User: The target is the molybdopterin synthase catalytic subunit, and the binder is a 73-residue minibinder.

Target sequence: MAETKIVVGPQPFSVGEEYPWLAERDEDGAVVTFTGKVRNHNLGDSVNALTLEHYPGMTEKALAEIVDEARNRWPLGRVTVIHRIGELWPGDEIVFVGVTSAHRSSAFEAGQFIMDYLKTRAPFWKREATPEGDRWVEARESDQQAAKRW

Starting design: EVSAEERARALAFLQRLARYAREGYGIAELEFELFVDFLGPRAKRLVRMFKRRGLISDEDFDFDAELDELERR

This is the structural model for those sequences.
């Protein structure tokens, strides 16, 4: 039975509700959490919504494979990956990654690895609503370079 | 073996993937590999069925070439 929790859905999540399960193991000396939020890039302009679509089942499998690779590289305890979908607005929490390990460095490195791969390998489709209409958000070269270091 | 709902999701996925490839997004091959891995043998059957019906084509993304490449692995 895996010590991994993966959730993909439209529901908001609570870091406070997710933390106790991650922190439960006495064998784990480190708990690392990361929360990603939708940024507002339009200083002084109208606010743009972001809509995420995905293929149910396939997305969760892709995230599970990323976590499995992290476990192959680092000795990890518990891992939580939560990713929201649907319509999101600037300031919304969109992604949560929690990672535990006996070792601080393993927890930090695995957390960063999971986020870097999630941003480039998880099959989300992003649309941004603008005053001119919807446009698809391109995968950024910086995200691809961050994933390649692993 | 593939429900109507699953066929509709698969078609939408492949059509968007082809559009992304046409528009220059650089992740289409990886996303197709995930699709093939998730659906197994059904992926090939769906691609061929959708092509026969004219719902997708190899114009923007060469589905047959990618299927052949993945089968060699």
């Amino acid at each position: 039975m895996a010590e991994t929790k993966i959730v993909v859905g439209p529901q908001p999540f609570s870091v406070g509700e997710e933390y106790p399960w991650l922190a439960e193991r006495d064998e784990d000396g480190a708990v690392v959490t990361f929360t990603g939020k939708v940024r507002n890039h339009n200083l002084g302009d109208s606010v743009n919504a972001l809509t995420l679509e995905h293929y149910p089942g396939m997305t969760e499998k892709a995230l599970a494979e990323i976590v499995d690779e992290a476990r192959n590289r680092w000795p990890l305890g518990r891992v939580t990956v939560i990713h929201r979908i649907g319509e999101l607005w600037p300031g919304d929490e969109i992604v949560f990654v929690g990672v535990t390990s006996a070792h601080r460095s393993s927890a930090f490195e695995a957390g960063q690895f999971i986020m870097d791969y999630l941003k480039t390998r998880a099959p989300f489709w992003k649309r941004e609503a603008t005053p001119e209409g919807d446009r698809w958000v391109e995968a950024r070269e910086s995200d691809q370079q961050a994933a390649k270091r692993w | 073996e593939v429900s109507a709902e699953e066929r509709a999701r698969a078609l939408a996925f492949l059509q968007r993937l082809a559009r992304y490839a046409r528009e220059g997004y650089g992740i289409a091959e990886l996303e197709f590999e995930l699709f093939v891995d998730f659906l197994g043998p059904r992926a090939k059957r769906l691609v061929r069925m959708f092509k026969r019906r004219g719902l997708i084509s190899d114009e923007d993304f060469d589905f047959d070439a990618e299927l052949d490449e993945l089968e060699r692995r």

How does the binder sit?

Model: It presents two helices. From helix 1, R9 lies against target Y55 and P56, F13 meets target Y55, M58 and W125, and R16 forms a salt bridge with target E53. Binder Y20 and the loop residue Y25 both reach target W136. From helix 2, L30, E31 and L34 cover target R121, P123 and A62, F35 and F38 gather around target Y55, and D37 pairs with target K61. All structures and outcomes here are computed, with no lab measurement behind them.

User: With that design as the baseline, what does L34W do?

Model: The modelled interaction gets weaker. Binder L34 sits against target A62 and P123, and the tryptophan variant cannot be placed reliably. Its double ring may be too bulky there.

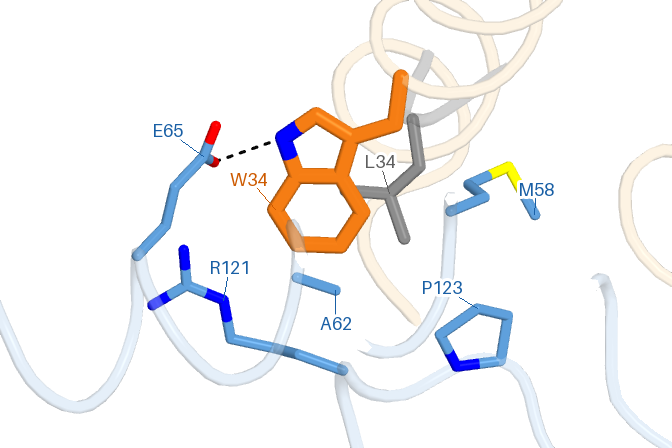
L34W near target M58, A62 and P123, with the old side chain gray, the new one orange and target residues blue. Here and below, any dashes link polar atoms that lie close in one sampled model; the text goes by what most predictions agree on, which may be fewer bonds.

User: What about Y20I with Y25I?

Model: Together they weaken the modelled interaction. Both tyrosines contact target W136, and Y25 also hydrogen bonds to its backbone. Losing the rings may matter, but the new pose is uncertain and neither substitution can be singled out.

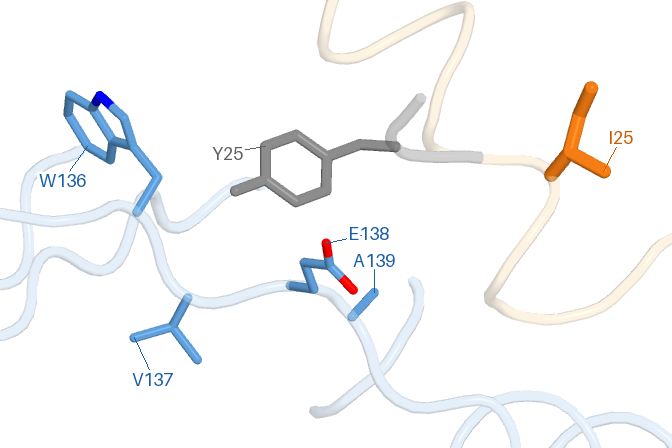
Y25I laid onto the earlier pose, beside target W136, V137 and E138.

User: How does L34K fare?

Model: The predicted interaction is weaker, with no dependable pose. Lysine brings a charge where leucine meets the nonpolar target A62 and P123, a plausible mismatch.

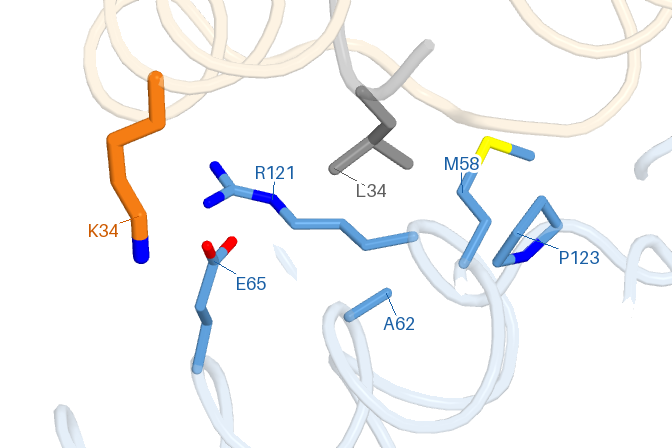
L34K laid onto the earlier pose, near target A62, R121 and P123.

User: And V2L with L34Q?

Model: The modelled interaction is about the same, so neither is kept. Binder position 2 makes no lasting contact either way. Q34 trades leucine's contacts for target M58 and a hydrogen bond to the target R121 backbone, while binder F38 loses target K61. Gains and losses may cancel.

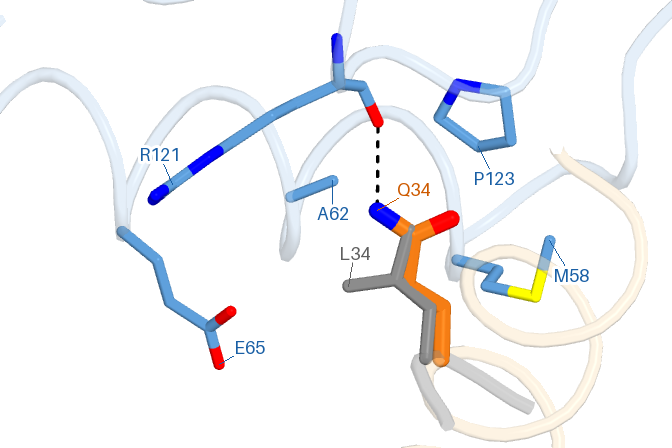
L34Q with target M58, A62, R121 and P123.

User: What happens with A10L and L39W?

Model: This pair makes the modelled interaction weaker. Both original residues only graze target Y55, and the variant has no trustworthy placement. Larger side chains may crowd that tyrosine, though either could be responsible.

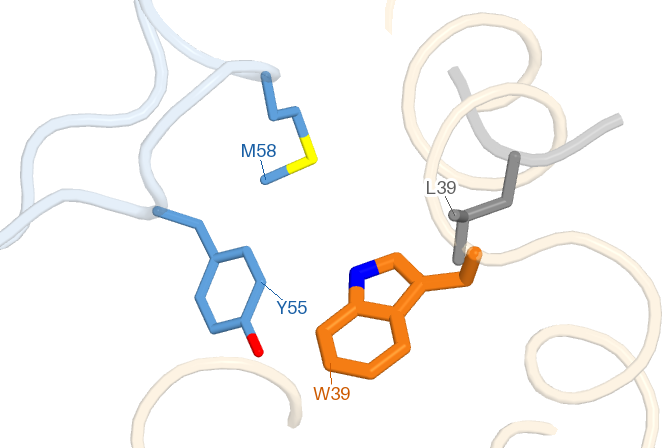
L39W beside target Y55 and M58.

User: What does E31W do?

Model: The modelled interaction gets far stronger, and this becomes the baseline. On helix 2, E31 rests against target P123, whereas W31 spans target P123, F124 and W125. A broad ring probably suits this proline and aromatic surface better than a carboxylate. Binder L34 also gains target M58, although binder Y20 and Y25 let go of target W136.

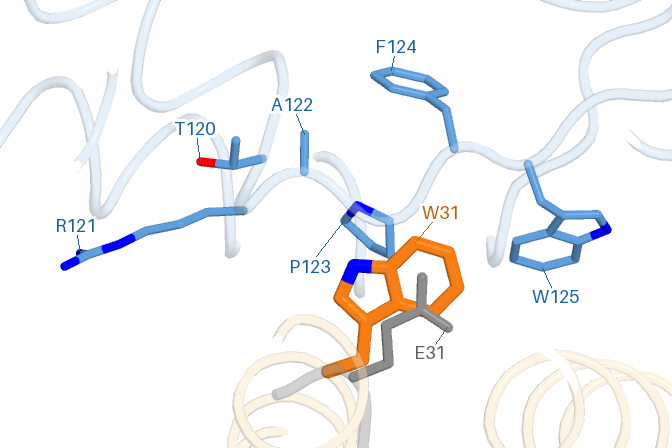
E31W alongside target P123, F124 and W125.

User: With W31 in place, what about Y25T?

Model: The predicted interaction holds level, and Y25 stays. This loop position swaps contact with target E138 for target Q144, suggesting that the ring contributes little in this baseline.

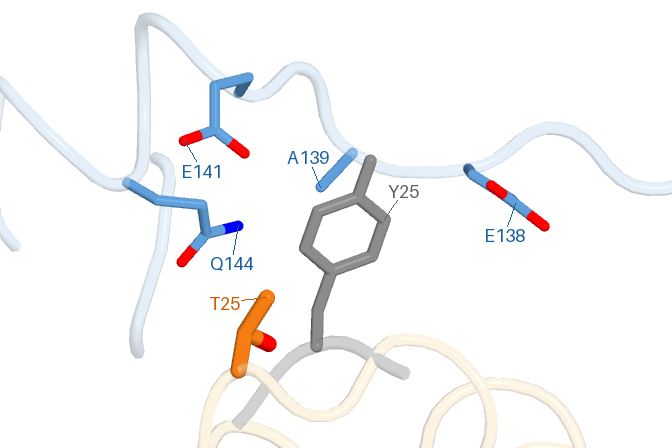
Y25T near target E138 and Q144.

User: And A12R with E23H?

Model: There is no real change in the modelled interaction, so neither carries forward. Both positions are on helix 1, and neither engages the target consistently before or after.

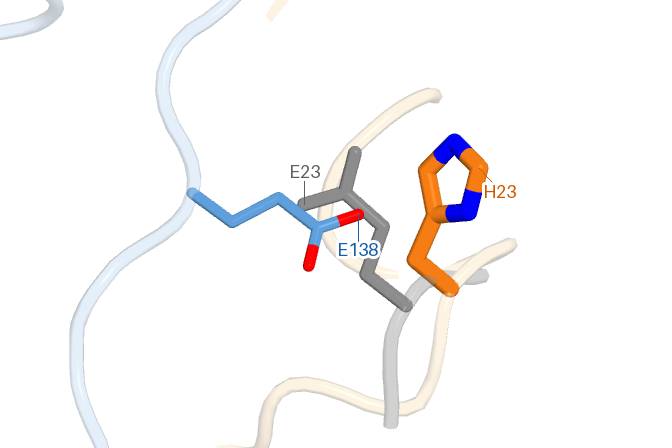
E23H with target E138.

User: What comes of R19Q?

Model: Predicted strength is much the same, and R19 remains. Arginine lies against target W136, while glutamine hydrogen bonds to the target D134 backbone. Binder R16 gains a salt bridge to target D134 and binder Y20 gains target W125, but binder F38 loses target K61. New contacts need not add up to an improvement.

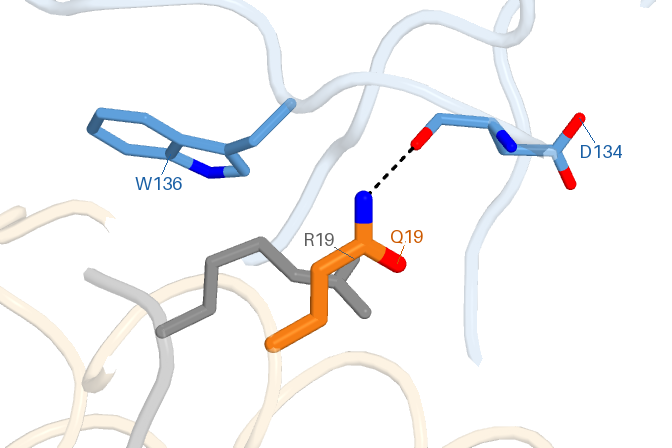
R19Q near target D134 and W136.

User: How about E23K with L34D?

Model: The modelled interaction weakens. K23 merely brushes target D134. Binder L34 contacts target M58, A62 and P123, but D34 only skims target M58 and R121, and binder F38 loses target K61. A short, charged side chain in a nonpolar patch is the likelier cause, though the trial does not isolate it.

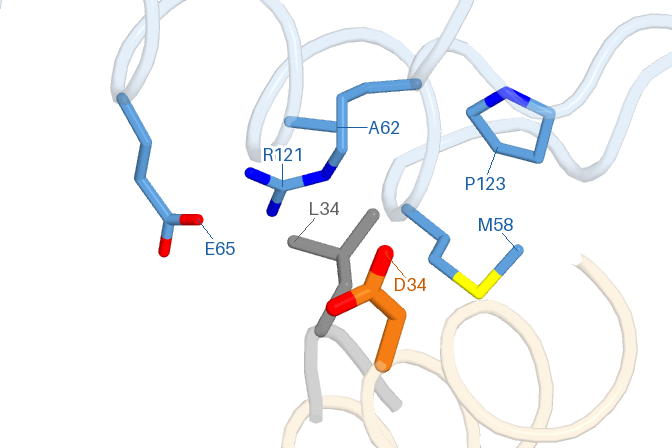
L34D among target M58, A62, E65, R121 and P123.

User: What do R16Q and L34M do together?

Model: They strengthen the modelled interaction, and both join the baseline. Q16 gives up the salt bridge to target E53, keeps target W125 and adds target W136. M34 retains target M58, A62 and P123 and also reaches target R121. Binder W31 gains a hydrogen bond to the target R121 backbone, while binder F38 loses target K61. Flexible, nonpolar methionine may fit this patch well, but the credit belongs to the pair.

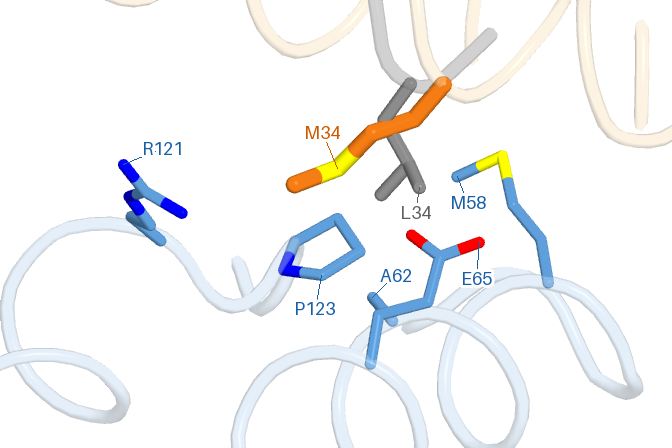
L34M among target M58, A62, R121 and P123.

User: What about F13V with I27H?

Model: The modelled interaction becomes far weaker. V13 still meets target Y55, M58 and W125, and H27, on helix 2, turns a faint contact with target T120 into a closer one with a backbone hydrogen bond. Those contacts do not explain the drop. Valine may fill the space less fully than phenylalanine, but histidine could also contribute.

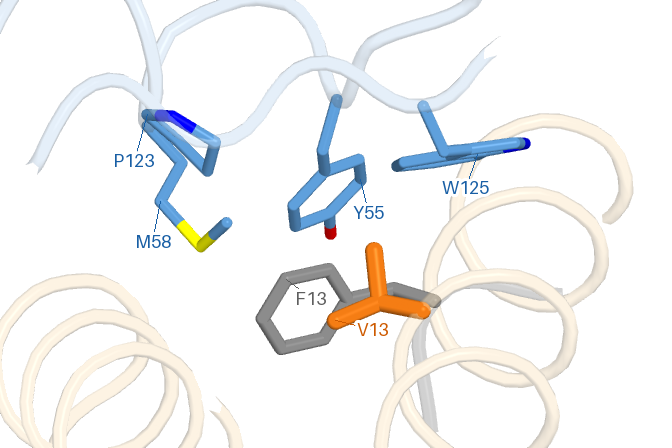
F13V with target Y55, M58, P123 and W125.

User: And W31F?

Model: A weaker interaction is predicted. F31 contacts target A122 and P123 but no longer reaches target F124 or W125. It also lacks the ring NH that lets tryptophan donate a hydrogen bond, and the bond to the target R121 backbone disappears. Aromatic character alone seems insufficient.

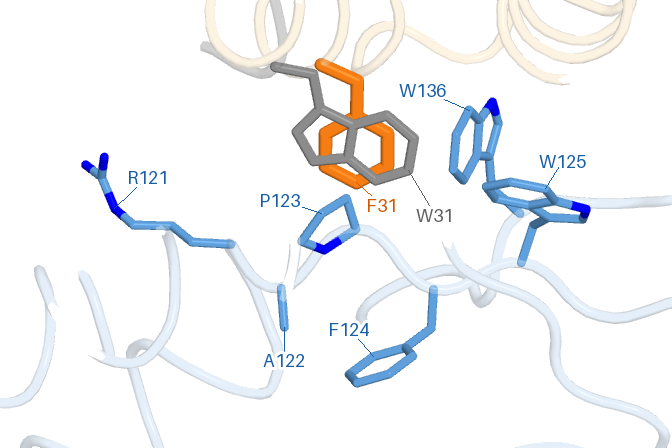
W31F beside target R121, A122, P123, F124 and W125.

User: What does A12R do by itself?

Model: The modelled interaction gets stronger, and R12 enters the baseline. Alanine has no lasting contact, whereas arginine forms a salt bridge with target E53. Binder Y20 also gains a hydrogen bond to the target K126 backbone. In the earlier trial with E23H, the baseline still has R16, the original partner of target E53, so R16Q may have freed that charge for R12.

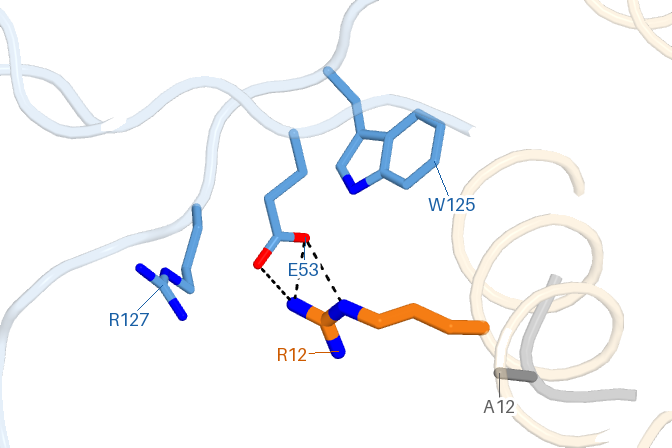
A12R near target E53, W125 and R127.

User: And A10L by itself?

Model: It leaves the modelled interaction far weaker. Leucine presses against target Y55, which alanine only grazes, but binder F13 loses that tyrosine, binder R9 loses target P56 and binder Y20 loses target W125. Added contacts with target E53 and W136 do not compensate. The extra bulk probably shifts helix 1.

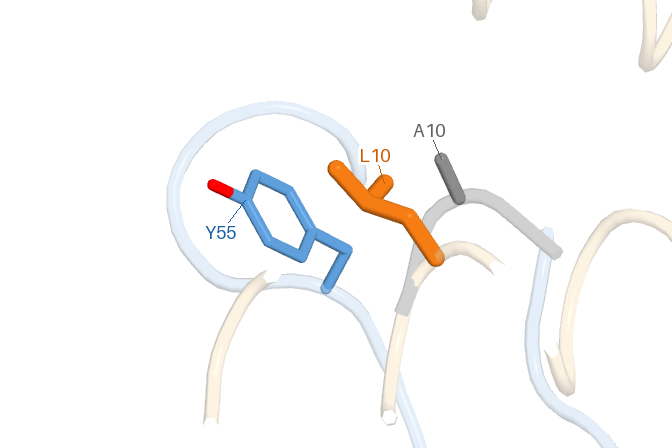
A10L beside target Y55.

User: How does E23H do alone?

Model: The modelled interaction is essentially unchanged, and E23 stays. Neither side chain holds a contact with the target.

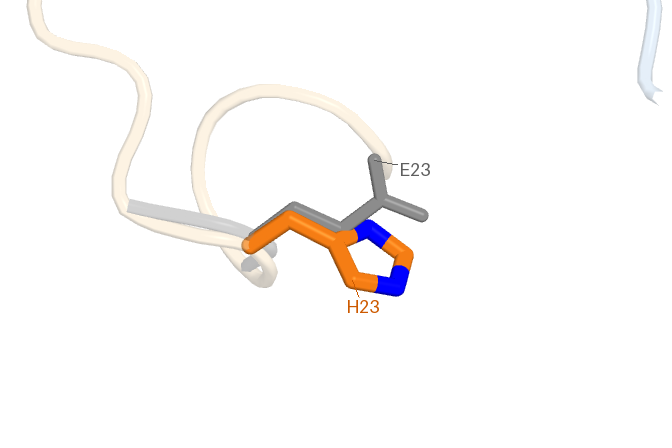
E23H with the old binder laid onto the new pose and no target residue near enough to draw.

User: What about Y25Q with I27K?

Model: The predicted interaction is far weaker. Y25 has no stable target contact in this baseline, while Q25 meets target E138. Binder position 27 stays at the fringe of target T120. Binder Q16 gains target W136, but binder Y20 loses both target W125 and its bond to the target K126 backbone. That loss may be the cost, and either substitution could cause it.

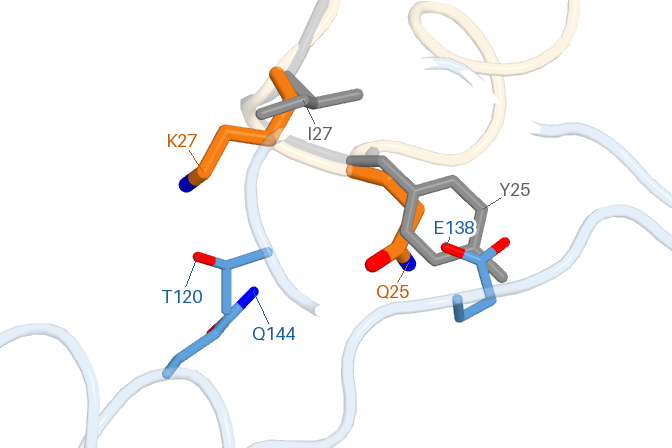
Y25Q and I27K near target T120, E138 and Q144, with the old binder laid onto the new pose.

User: What does R19F do?

Model: It weakens the modelled interaction. R19 lightly brushes target W125 and K126, and F19 just reaches target E128. Such marginal contacts do not explain the result, although this acidic neighborhood may suit polar arginine or glutamine better.

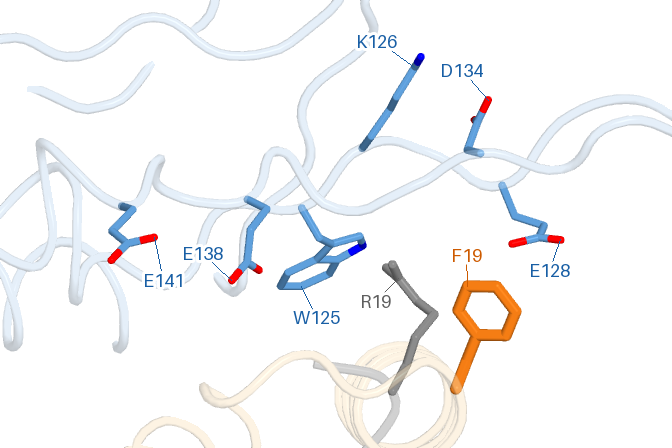
R19F near target W125, K126, E128 and D134.

User: And Y25N?

Model: The modelled interaction gets far weaker. N25 gains contact with target W136, yet binder Y20 again loses its hydrogen bond to the target K126 backbone. Y25 may support that bond indirectly by shaping the loop. This would fit the neutral Y25T trial, whose baseline does not yet have the bond.

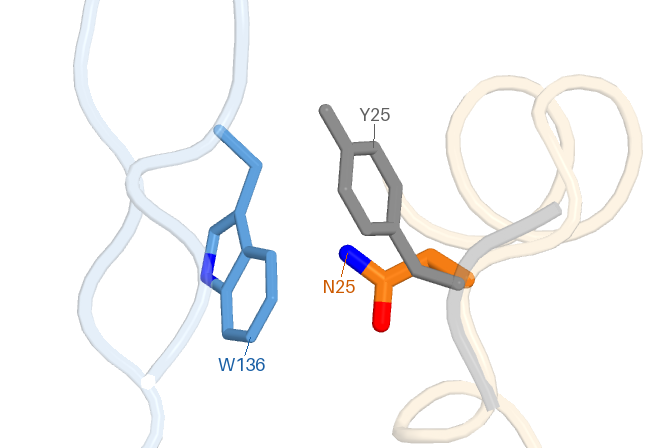
Y25N beside target W136, with the old binder laid onto the new pose.

User: Which design comes out best overall?

Model: The one carrying A12R, R16Q, E31W and L34M. Its modelled interaction is far stronger than the starting design's, and its interface is predicted with confidence.

Final design: EVSAEERARALRFLQQLARYAREGYGIAELWFEMFVDFLGPRAKRLVRMFKRRGLISDEDFDFDAELDELERR

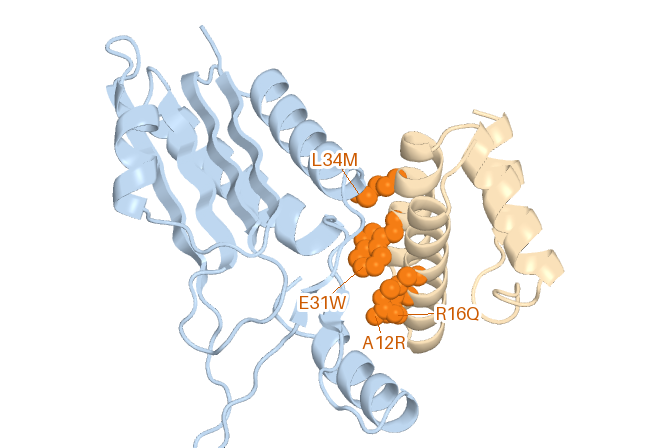
The whole final complex, with the target pale blue, the binder pale orange and side chains that differ from the start as orange spheres.

User: What does this target want from a binder?

Model: The predictions favor nonpolar coverage of target Y55, M58, P123 and W125. The clearest preference is tryptophan at binder position 31, which spans target P123 to W125 and hydrogen bonds to the target R121 backbone. At binder position 34 they favor a medium-sized, uncharged side chain, with methionine in the best design. Binder R9, F13, F35 and F38 surround target Y55, though none is tested alone.

Around that core, the favored design has arginine at position 12 pairing with target E53, alongside glutamine at 16. Its Y20 bonds to the target K126 backbone, and its untested D37 pairs with target K61.

The predictions argue against bulk at binder position 10, tryptophan or a charge at 34, phenylalanine at 19 or 31, and F13V combined with I27H. They also favor keeping binder Y25 in the final design, since a residue with no lasting target contact may still hold its neighbors in place.